The target was 2-isopropylmalate synthase from Euryarchaeota, possibly a single domain of it.

Target sequence: MDAVINAIRRAVSACAEDVILEEYHVDAVTGGTDALVEVRVKLSKEGKSITASGARTDIIMASVEAVMNGLNRLIREE

Starting antibody Fv (chains H: and L:, each numbered sequentially; target residues carry no prefix): VH: EVQLLQSGAELVRPGALVKLSCKASGFTFTKLYFHWVKQRPEQGLEWFGWIRPSKGRTIYDPKFQGKASITADTSSNTAYLQLSSLTSEDTAVYYCAGSRVTERHLAYWGQGTSVTVSS VL: DVLMTQTPLSLPVSLGDQASISCRSSQSYVDLFGNFVLEWYLQKPGQSPKLLIYKASNRFSGVPDRFSGSGSGTDFTLKISRVEAEDLGVYYCFQNANSSSTFGGGTKLEIK

A model of the two together, with the target as the first chain:
């Protein structure tokens, strides 16, 4: 188990190396008591850039989702 | 230590094409990024773009796209900047600068190449 | 387009004085570890630029500790605690991003 967890951490760290957050935008998707927050990010690595988004009721979780989606796309486009 | 040696001064006519070179030594060529930087007389620095020779990946500042072509030749450990359709606005010193692929900052600089475009 | 604004354009000082140079960017770039991609360079008369500071505050190898960088977001400062004659020249900030990189307009440090 520990070896599997450490491998995941190393893989994520490797794909995040030299990644720059170039744009970060937060928008409310709906108003009221159940508002969603949409976070859109532009990530770049070695001249490639991609945009990705996340939407949650919590800005931190929406941001994590957006960044993770962006990292996954950068990995696939290597 | 990494050394970047640039080609000699150029005196060229308007409308011509020039190709500047930057030869690297003291480190593995394919583990470097090469950047090109322009400095017009008594003016500041302008970044053109970079190349990663190991991947053939290039990025240009949009304002120089079409004017400049950045290439590299791994067999000669040399990066190149080609400038086309030269005008008086291209009269400048052109620097190559390098960084290791593991560290982005421009730690290594060539001595610069003076290009003079005259009628 | 990212704009980099340096102030002042010219900074006359006496030897031994503290000097402070400001750089403001129109857009903040940060890596996923929280480092700003802001660098400082010195170009002495007749020479190529030389790296002083990277990631806003890290001194490059061989740079004297009288040079310090600070700032975050879009506002950055280079300080020289005690100016020496060898420090004269033009200082440039540089935002070193993957898809775009931009130099500031420069600040000339000169003896009054």
């Amino acid at each position: 188990m520990d070896a599997v967890i450490n491998a995941i951490r190393r893989a994520v760290s490797a794909c995040a190396e030299d990644v720059i957050l170039e744009e970060y935008h937060v928008d409310a998707v709906t108003g009221g008591t159940d508002a969603l927050v949409e976070v859109r990010v532009k990530l770049s690595k070695e001249g490639k850039s991609i945009t990705a988004s996340g939407a949650r009721t919590d800005i931190i979780m929406a941001s994590v989702e957006a960044v993770m989606n962006g990292l996954n796309r950068l990995i696939r486009e290597e | 230590e990494v050394q970047l040696l640039q080609s000699g001064a150029e005196l060229v006519r308007p409308g011509a094409l020039v190709k500047l070179s930057c030869k690297a030594s003291g480190f593995t060529f394919t583990k470097l990024y090469f950047h090109w930087v322009k400095q017009r007389p008594e003016q500041g620095l302008e970044w053109f773009g970079w190349i990663r020779p190991s991947k053939g990946r290039t990025i240009y500042d949009p304002k120089f796209q079409g004017k400049a072509s950045i290439t590299a030749d791994t067999s000669s450990n040399t990066a190149y900047l080609q400038l086309s359709s030269l005008t008086s606005e291209d009269t400048a010193v052109y620097y190559c600068a390098g960084s290791r692929v593991t560290e982005r900052h421009l730690a290594y600089w060539g001595q610069g190449t003076s290009v003079t475009v005259s009628s | 387009d990212v704009l980099m604004t340096q102030t002042p354009l010219s900074l006359p000082v006496s030897l031994g004085d503290q000097a402070s140079i400001s750089c403001r960017s129109s857009q903040s770039y940060v890596d996923l570890f929280g480092n700003f991609v802001l660098e400082w360079y010195l170009q002495k008369p007749g020479q190529s630029p030389k790296l002083l500071i990277y990631k806003a505050s890290n001194r490059f190898s061989g740079v004297p500790d009288r040079f310090s960088g600070s700032g975050s977001g879009t506002d950055f400062t280079l300080k020289i605690s005690r100016v020496e004659a060898e420090d004269l020249g033009v200082y440039y900030c540089f935002q070193n991003a993957n898809s775009s990189s931009t130099f500031g307009g420069g600040t000339k440090l000169e003896i009054k």

Every structure and binding outcome described here was predicted by computation, and none was measured.

## Trial 1

H:Y33R + L:Y29P + L:V30I was predicted to weaken binding greatly relative to the starting design, which remained the template. H:Tyr33 had hydrogen-bonded to Glu46. In CDR-L1, L:Tyr29 had rested against Ile20 and Glu22, while L:Val30 paired backbone to backbone with Leu21. The variant had no reliable bound structure. Proline restricts the backbone and may have disturbed that pairing, but no swap was tested alone.

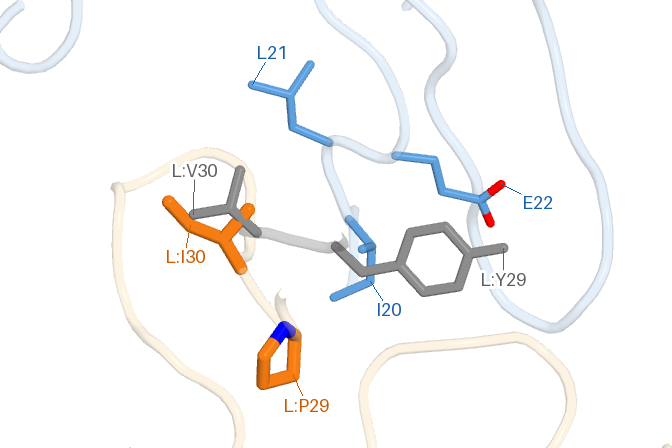
L:V30I and L:Y29P near Ile20, Leu21 and Glu22, with old side chains gray, new ones orange and target residues blue. Dashes in these pictures mark polar contacts in a single prediction; a bond that most other predictions lack is treated as absent in the text.

## Trial 2

With H:R104Y + L:N96T + L:N98Y, computed binding went down sharply. H:Arg104 and L:Asn96 had only grazed the target, but L:Asn98 had hydrogen-bonded to Ser44 and the Asp18 backbone. A bulky ring may have fitted this polar site poorly, although the variant could not be placed confidently enough to tell.

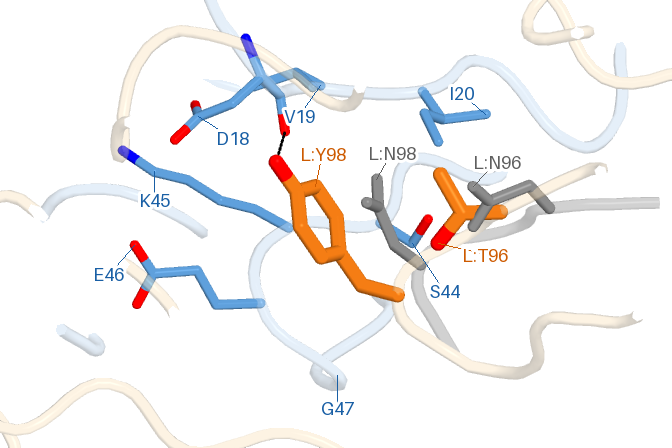
L:N98Y and L:N96T beside Asp18, Ile20, Ser44 and Lys45.

## Trial 3

H:Y33K + H:T102N + L:S99F improved the modelled interface and became the template. Position H:33 traded its hydrogen bond to Glu46 for a salt bridge with Asp18, which H:Arg104 now also engaged. H:Asn102 brushed Glu17, where threonine had made no steady contact. L:Phe99 gave up serine's hydrogen bonds to Glu22 and lay against Ile20, Glu22 and Ser44.

Positive charge by an acidic loop and broader packing plausibly outweighed the losses, which included the salt bridge from H:Lys55 to Glu46.

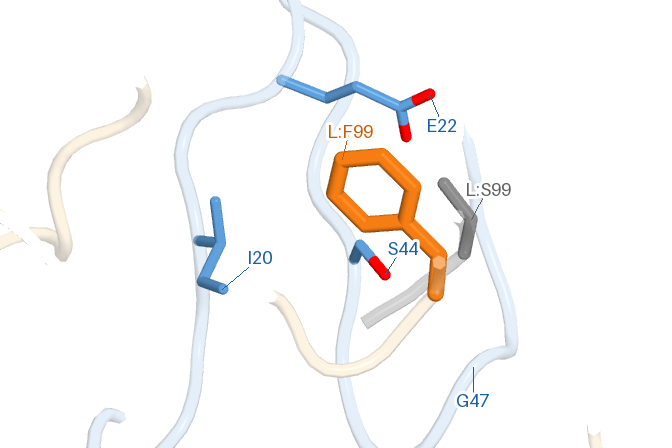
L:S99F with Ile20, Glu22, Ser44 and Gly47.

## Trial 4

L:Y29R + L:N98R gave a far poorer predicted binder, with no dependable pose. L:Tyr29 had covered Ile20 and Glu22, and L:Asn98 had hydrogen-bonded to Asp18, Ser44 and Gly47. Long, charged arginines may have been unable to reproduce either the aromatic packing or these close polar contacts.

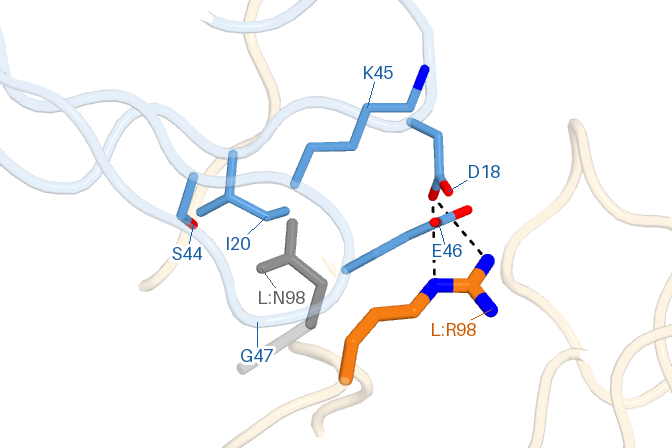
L:N98R among Asp18, Ile20 and the stretch from Ser44 to Gly47.

## Trial 5

H:E103K + L:V30M + L:A97P was predicted to bind more tightly and was carried forward. H:Glu103 had lacked a steady partner, whereas lysine formed a salt bridge with Glu17, a sensible charge reversal beside an acidic loop. L:Met30 kept the backbone bond to Leu21, though not valine's packing. L:Pro97 settled against Ile20, which alanine had scarcely reached.

Nearby, H:Asn102 gained a hydrogen bond to Lys45. H:Lys33 and H:Arg104 lost their salt bridges to Asp18, the arginine bonding to its backbone instead. The credit belonged to the swaps jointly.

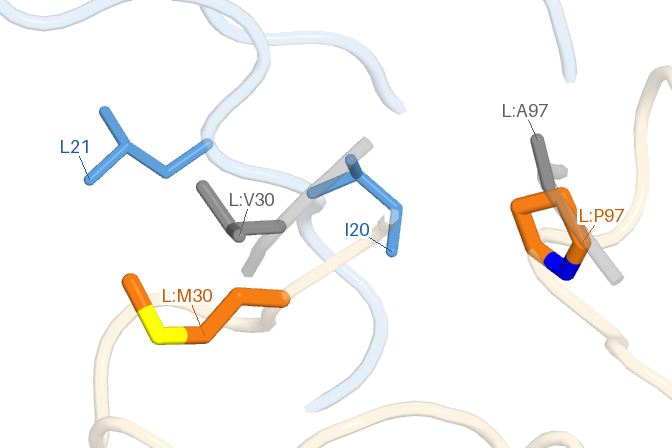
L:V30M and L:A97P next to Ile20 and Leu21.

## Trial 6

Computed binding went up with L:N98K + L:S100P, which became the template. Neither position touched the target steadily before or after, since L:Asn98 had by now lost its earlier contacts. The effect was therefore probably indirect, perhaps through proline stiffening CDR-L3. H:Lys33 gained salt bridges with Asp18 and Glu46, and L:Phe99 shifted from Ile20 to Glu46.

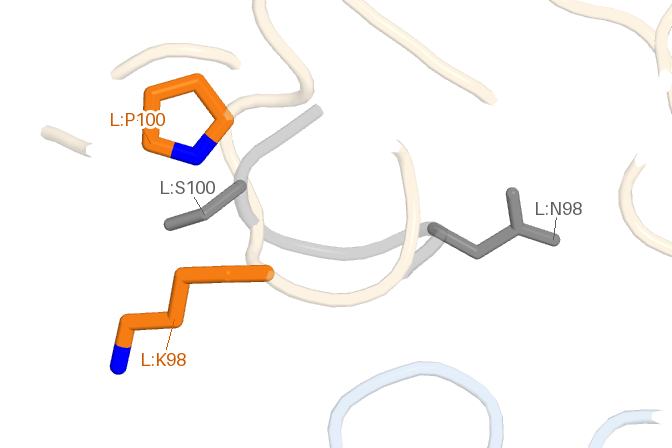
L:N98K and L:S100P, with the old binder laid onto the new pose and no target residue close enough to draw.

## Trial 7

The modelled interface deteriorated badly with H:N102Q + L:L32T + L:F33I. The longer H:Gln102 lost asparagine's contact with Cys15 and hydrogen bond to Lys45. L:Leu32 had filled a hydrophobic patch of Val19, Val67 and Leu71, but the smaller, polar threonine missed Leu71. L:Ile33 still touched Arg9, yet lacked phenylalanine's Val12 contact and backbone hydrogen bond to Arg9. Each loss could have contributed.

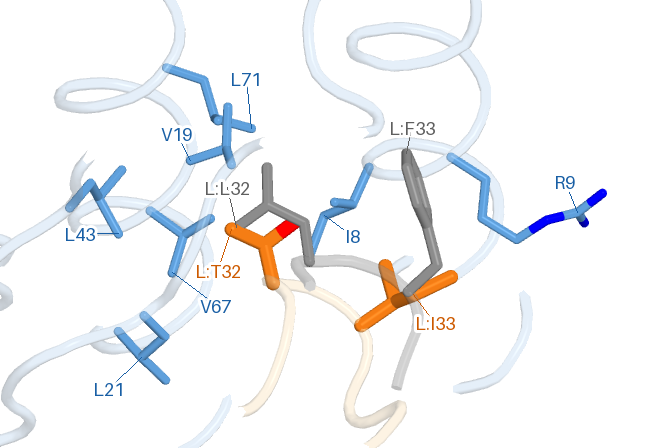
L:L32T and L:F33I facing Arg9, Val19, Val67 and Leu71.

## Trial 8

H:I59L + L:G34K was predicted to bind much more weakly. Leucine at H:59, like isoleucine, only skimmed Glu46 and Gly47. L:Lys34 reached Met1 and Ile5, where glycine had hardly made contact. Despite new salt bridges elsewhere, L:Tyr29 left Ile20, L:Phe33 lost its bond to Arg9, and H:Lys33 parted from Asp18. Glycine permits backbone shapes that other residues resist, so replacing it may have distorted CDR-L1.

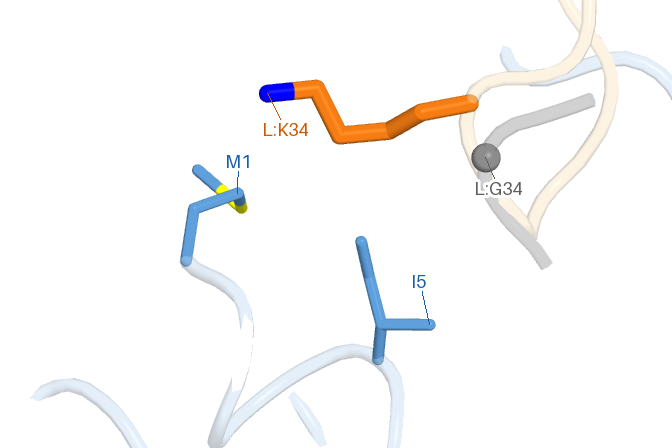
L:G34K beside Met1 and Ile5.

## Trial 9

H:N102T + L:D31P + L:G34L lowered computed binding steeply, and no trustworthy complex emerged. The swaps removed the asparagine that had engaged Cys15 and Lys45, along with two CDR-L1 residues that had only lightly touched the target. Introducing proline while removing glycine could have reshaped that loop.

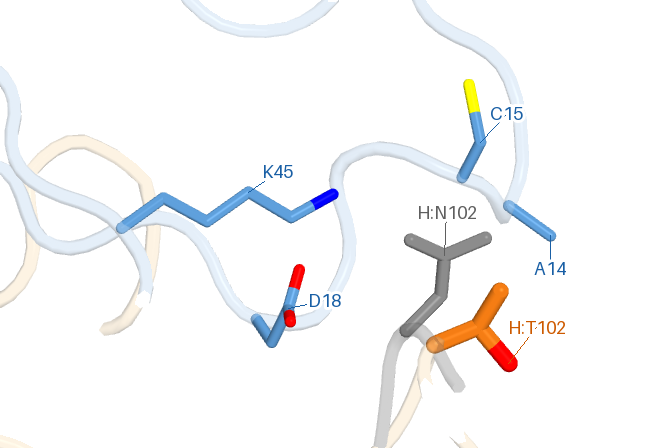
H:N102T near Cys15, Asp18 and Lys45, with the variant laid onto the earlier design's pose.

## Trial 10

H:N102V + H:R104M + L:F33I was a much poorer predicted binder. H:Val102 made no steady contact. H:Met104 lay against Asp18 and Glu46 but lacked arginine's hydrogen bond to the Asp18 backbone. L:Ile33 kept the bond to Arg9 and exchanged Val12 for Ser13, Ala16 and Glu17.

Salt bridges from H:Lys33 to Asp18 and H:Arg52 to Glu46 disappeared, and L:Asp31 approached the like-charged Asp18. Nonpolar side chains seemed ill suited to this acidic surface.

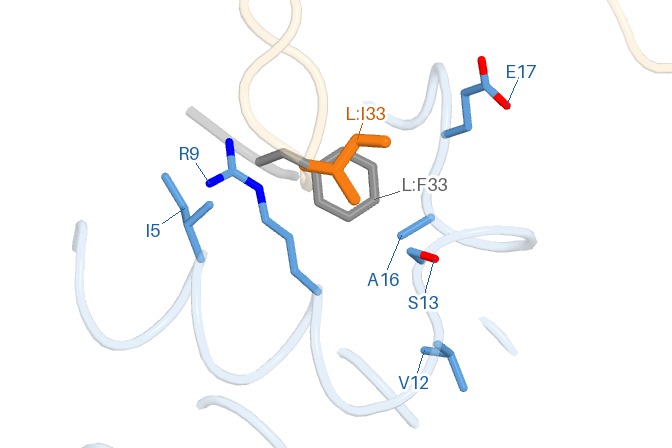
L:F33I with Arg9, Val12, Ser13, Ala16 and Glu17.

## Trial 11

H:R57K + L:G34K was predicted to weaken binding. H:Lys57 preserved the hydrogen bond to the Glu46 backbone and no longer sat against the like-charged Lys48, seemingly a harmless change. L:Lys34 again reached Met1 and Ile5, and L:Phe33 again lost its bond to Arg9. This echo of trial 8 cast suspicion on the glycine swap without isolating it.

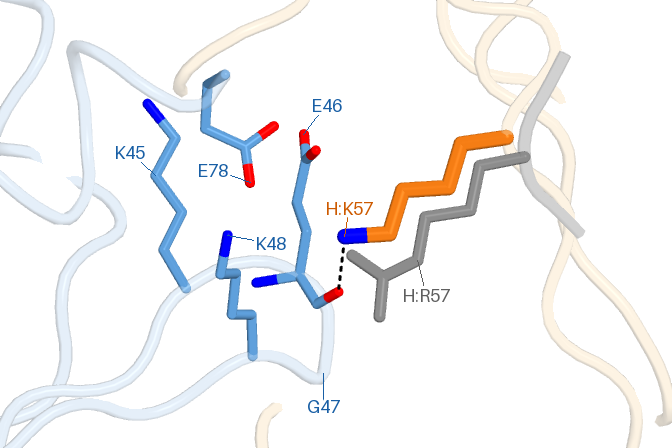
H:R57K near Glu46, Gly47 and Lys48.

## Trial 12

Computed binding went down with H:K103N + H:R104Y + L:F33I. Neutral H:Asn103 forfeited the salt bridge to Glu17. H:Tyr104 retained the bond to the Asp18 backbone and added contact with Ile20, while L:Ile33 lost Val12 and the hydrogen bond to Arg9. H:Lys33 also let go of Asp18, so poorer charge pairing was a plausible cause.

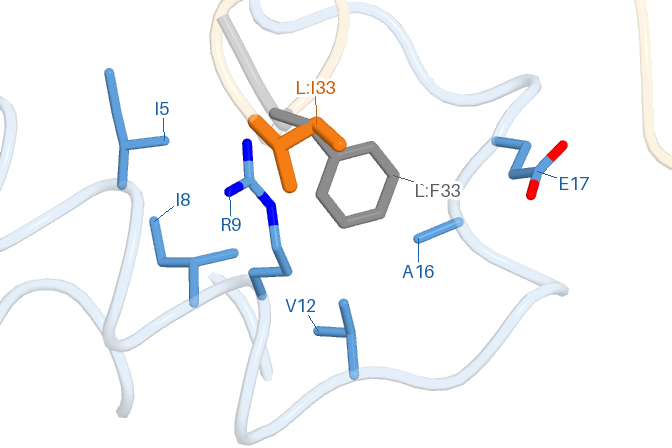
L:F33I beside Arg9, Val12 and Ala16.

## Trial 13

H:N102I + H:R104K + L:F33L made the modelled interface deteriorate severely. H:Ile102 had no lasting contact, and H:Lys104 touched Asp18 without arginine's hydrogen bond. L:Leu33 held the bond to Arg9 but packed against Ala16 and Glu17 instead of Arg9 and Val12. The salt bridges from H:Lys33 to Asp18 and H:Lys103 to Glu17 were lost, suggesting that keeping a positive charge at H:104 was not enough to hold this region together.

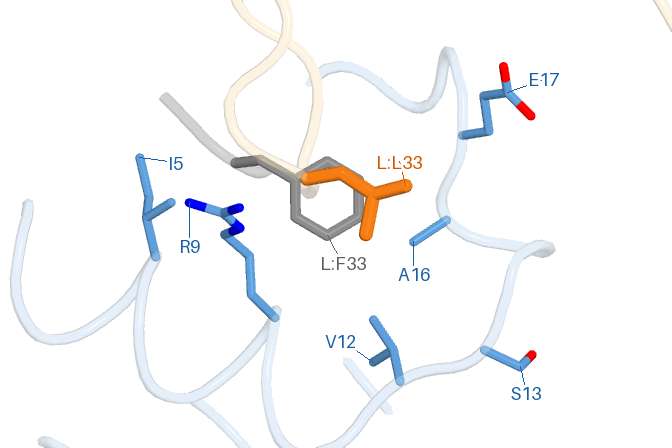
L:F33L with Arg9, Val12, Ala16 and Glu17.

## Trial 14

L:M30V + L:D31M was predicted to bind far more weakly. Restoring valine preserved the backbone bond to Leu21, and L:Met31 packed against Asp18 and Ile20, where aspartate had made only glancing contact. However, H:Lys33 lost Asp18, H:Arg52 lost its packing against Glu46, and H:Asn102 left Cys15. The local contacts did not explain the drop, which may have reflected displacement of the heavy chain.

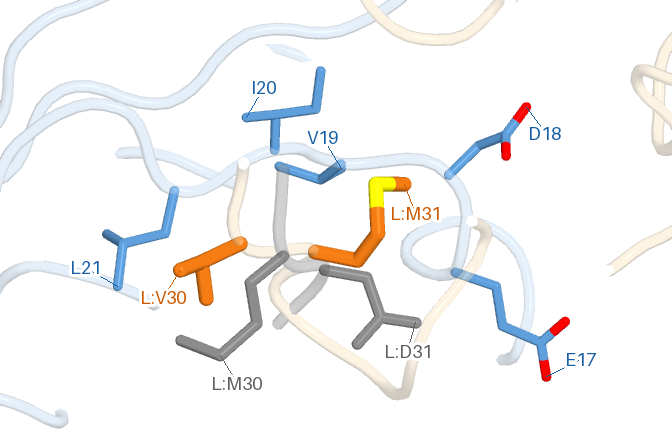
L:D31M and L:M30V along the stretch from Glu17 to Leu21.

## Trial 15

With H:R104K + L:Y29V, computed binding fell heavily and the pose became uncertain. H:Arg104 had bonded to the Asp18 backbone, which lysine had failed to do in trial 13. L:Tyr29 had covered Ile20, and valine offered much less surface. Either swap could have been responsible.

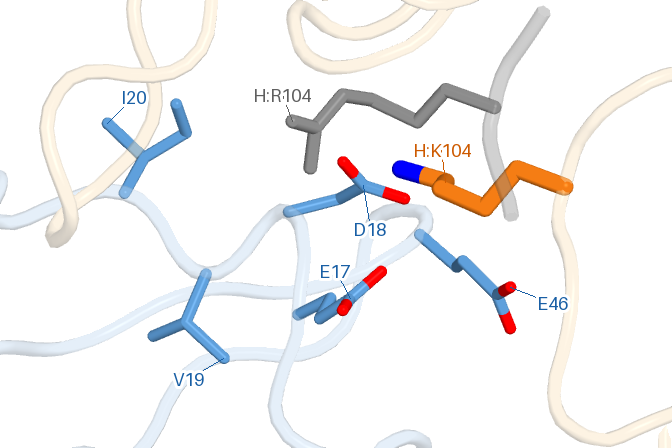
H:R104K near Glu17, Asp18, Ile20 and Glu46.

## Trial 16

H:N102D + L:D31Y + L:P97L yielded a far poorer predicted binder, without a credible docked structure. Aspartate replaced the asparagine contacting Cys15 and Lys45, and may have been repelled by the nearby acidic loop. Larger side chains might also have crowded Ile20, which L:Pro97 had packed against and L:Asp31 had grazed.

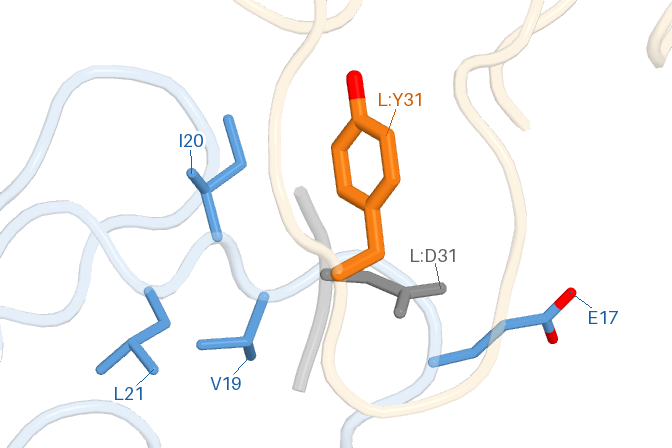
L:D31Y beside Glu17, Val19, Ile20 and Leu21.

## Trial 17

L:D31Y + L:L32K + L:P97Y was predicted to weaken binding drastically, leaving no reliable pose. Lysine replaced the leucine seated on Val19, Val67 and Leu71, where burying a charge would be costly. The tyrosines may also have been too bulky for the space around Ile20.

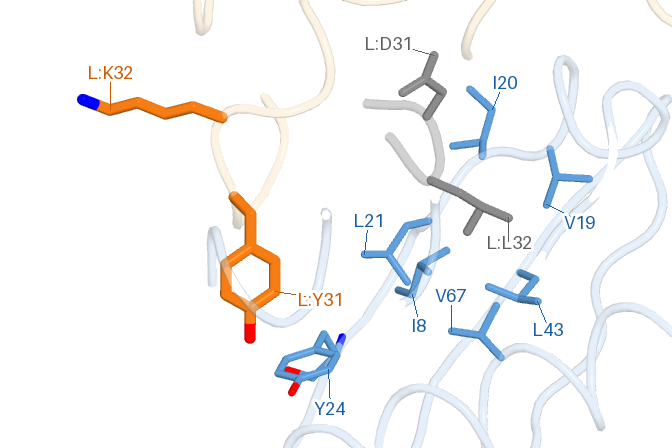
L:L32K and L:D31Y near Val19, Ile20, Leu21 and Val67, with the variant laid onto the earlier design's pose.

## What the target wants from a binder

The best design was the template from trial 6, carrying H:Y33K + H:T102N + H:E103K + L:V30M + L:A97P + L:N98K + L:S99F + L:S100P. It was predicted to bind far more tightly than the start, with moderate confidence in its interface.

Final sequence: VH: EVQLLQSGAELVRPGALVKLSCKASGFTFTKLKFHWVKQRPEQGLEWFGWIRPSKGRTIYDPKFQGKASITADTSSNTAYLQLSSLTSEDTAVYYCAGSRVNKRHLAYWGQGTSVTVSS VL: DVLMTQTPLSLPVSLGDQASISCRSSQSYMDLFGNFVLEWYLQKPGQSPKLLIYKASNRFSGVPDRFSGSGSGTDFTLKISRVEAEDLGVYYCFQNPKFPSTFGGGTKLEIK

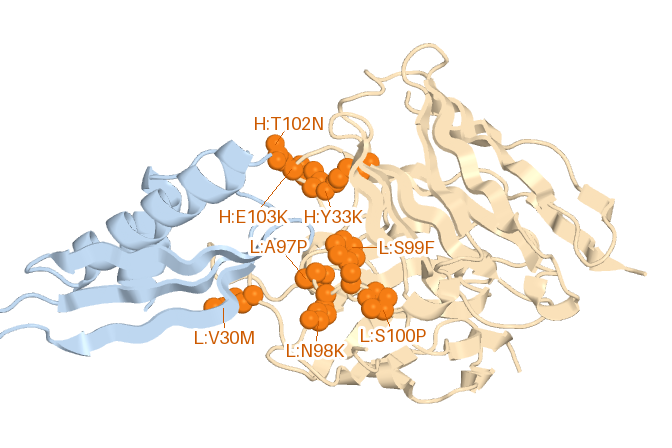
The whole final complex, with the target pale blue, the binder pale orange and side chains that differ from the start as orange spheres.

On the heavy chain, the predictions favored positive charge facing the target's acidic loops: H:Lys33 at Asp18 and Glu46, H:Arg52 at Glu46 and Glu78, and H:Lys103 at Glu17. They also favored hydrogen bonds from H:Asn102 to Lys45, H:Arg104 to the Asp18 backbone and H:Arg57 to the Glu46 backbone.

On the light chain, they favored hydrophobic packing: L:Leu32 on Val19, Val67 and Leu71, L:Phe33 on Arg9 and Val12, L:Tyr29 and L:Pro97 on Ile20, and L:Phe99 on Glu46 and Gly47. The backbone bond from L:30 to Leu21 tied CDR-L1 to a target strand.

The predictions disfavored variants that put polar residues at L:32, shrank L:Phe33, or replaced L:Tyr29, L:Asp31, L:Gly34, H:Asn102 or H:Arg104. Because swaps always came in groups, these warnings applied to combinations more firmly than to any single residue. New packing contacts did not rescue variants that lost the salt bridge between H:Lys33 and Asp18.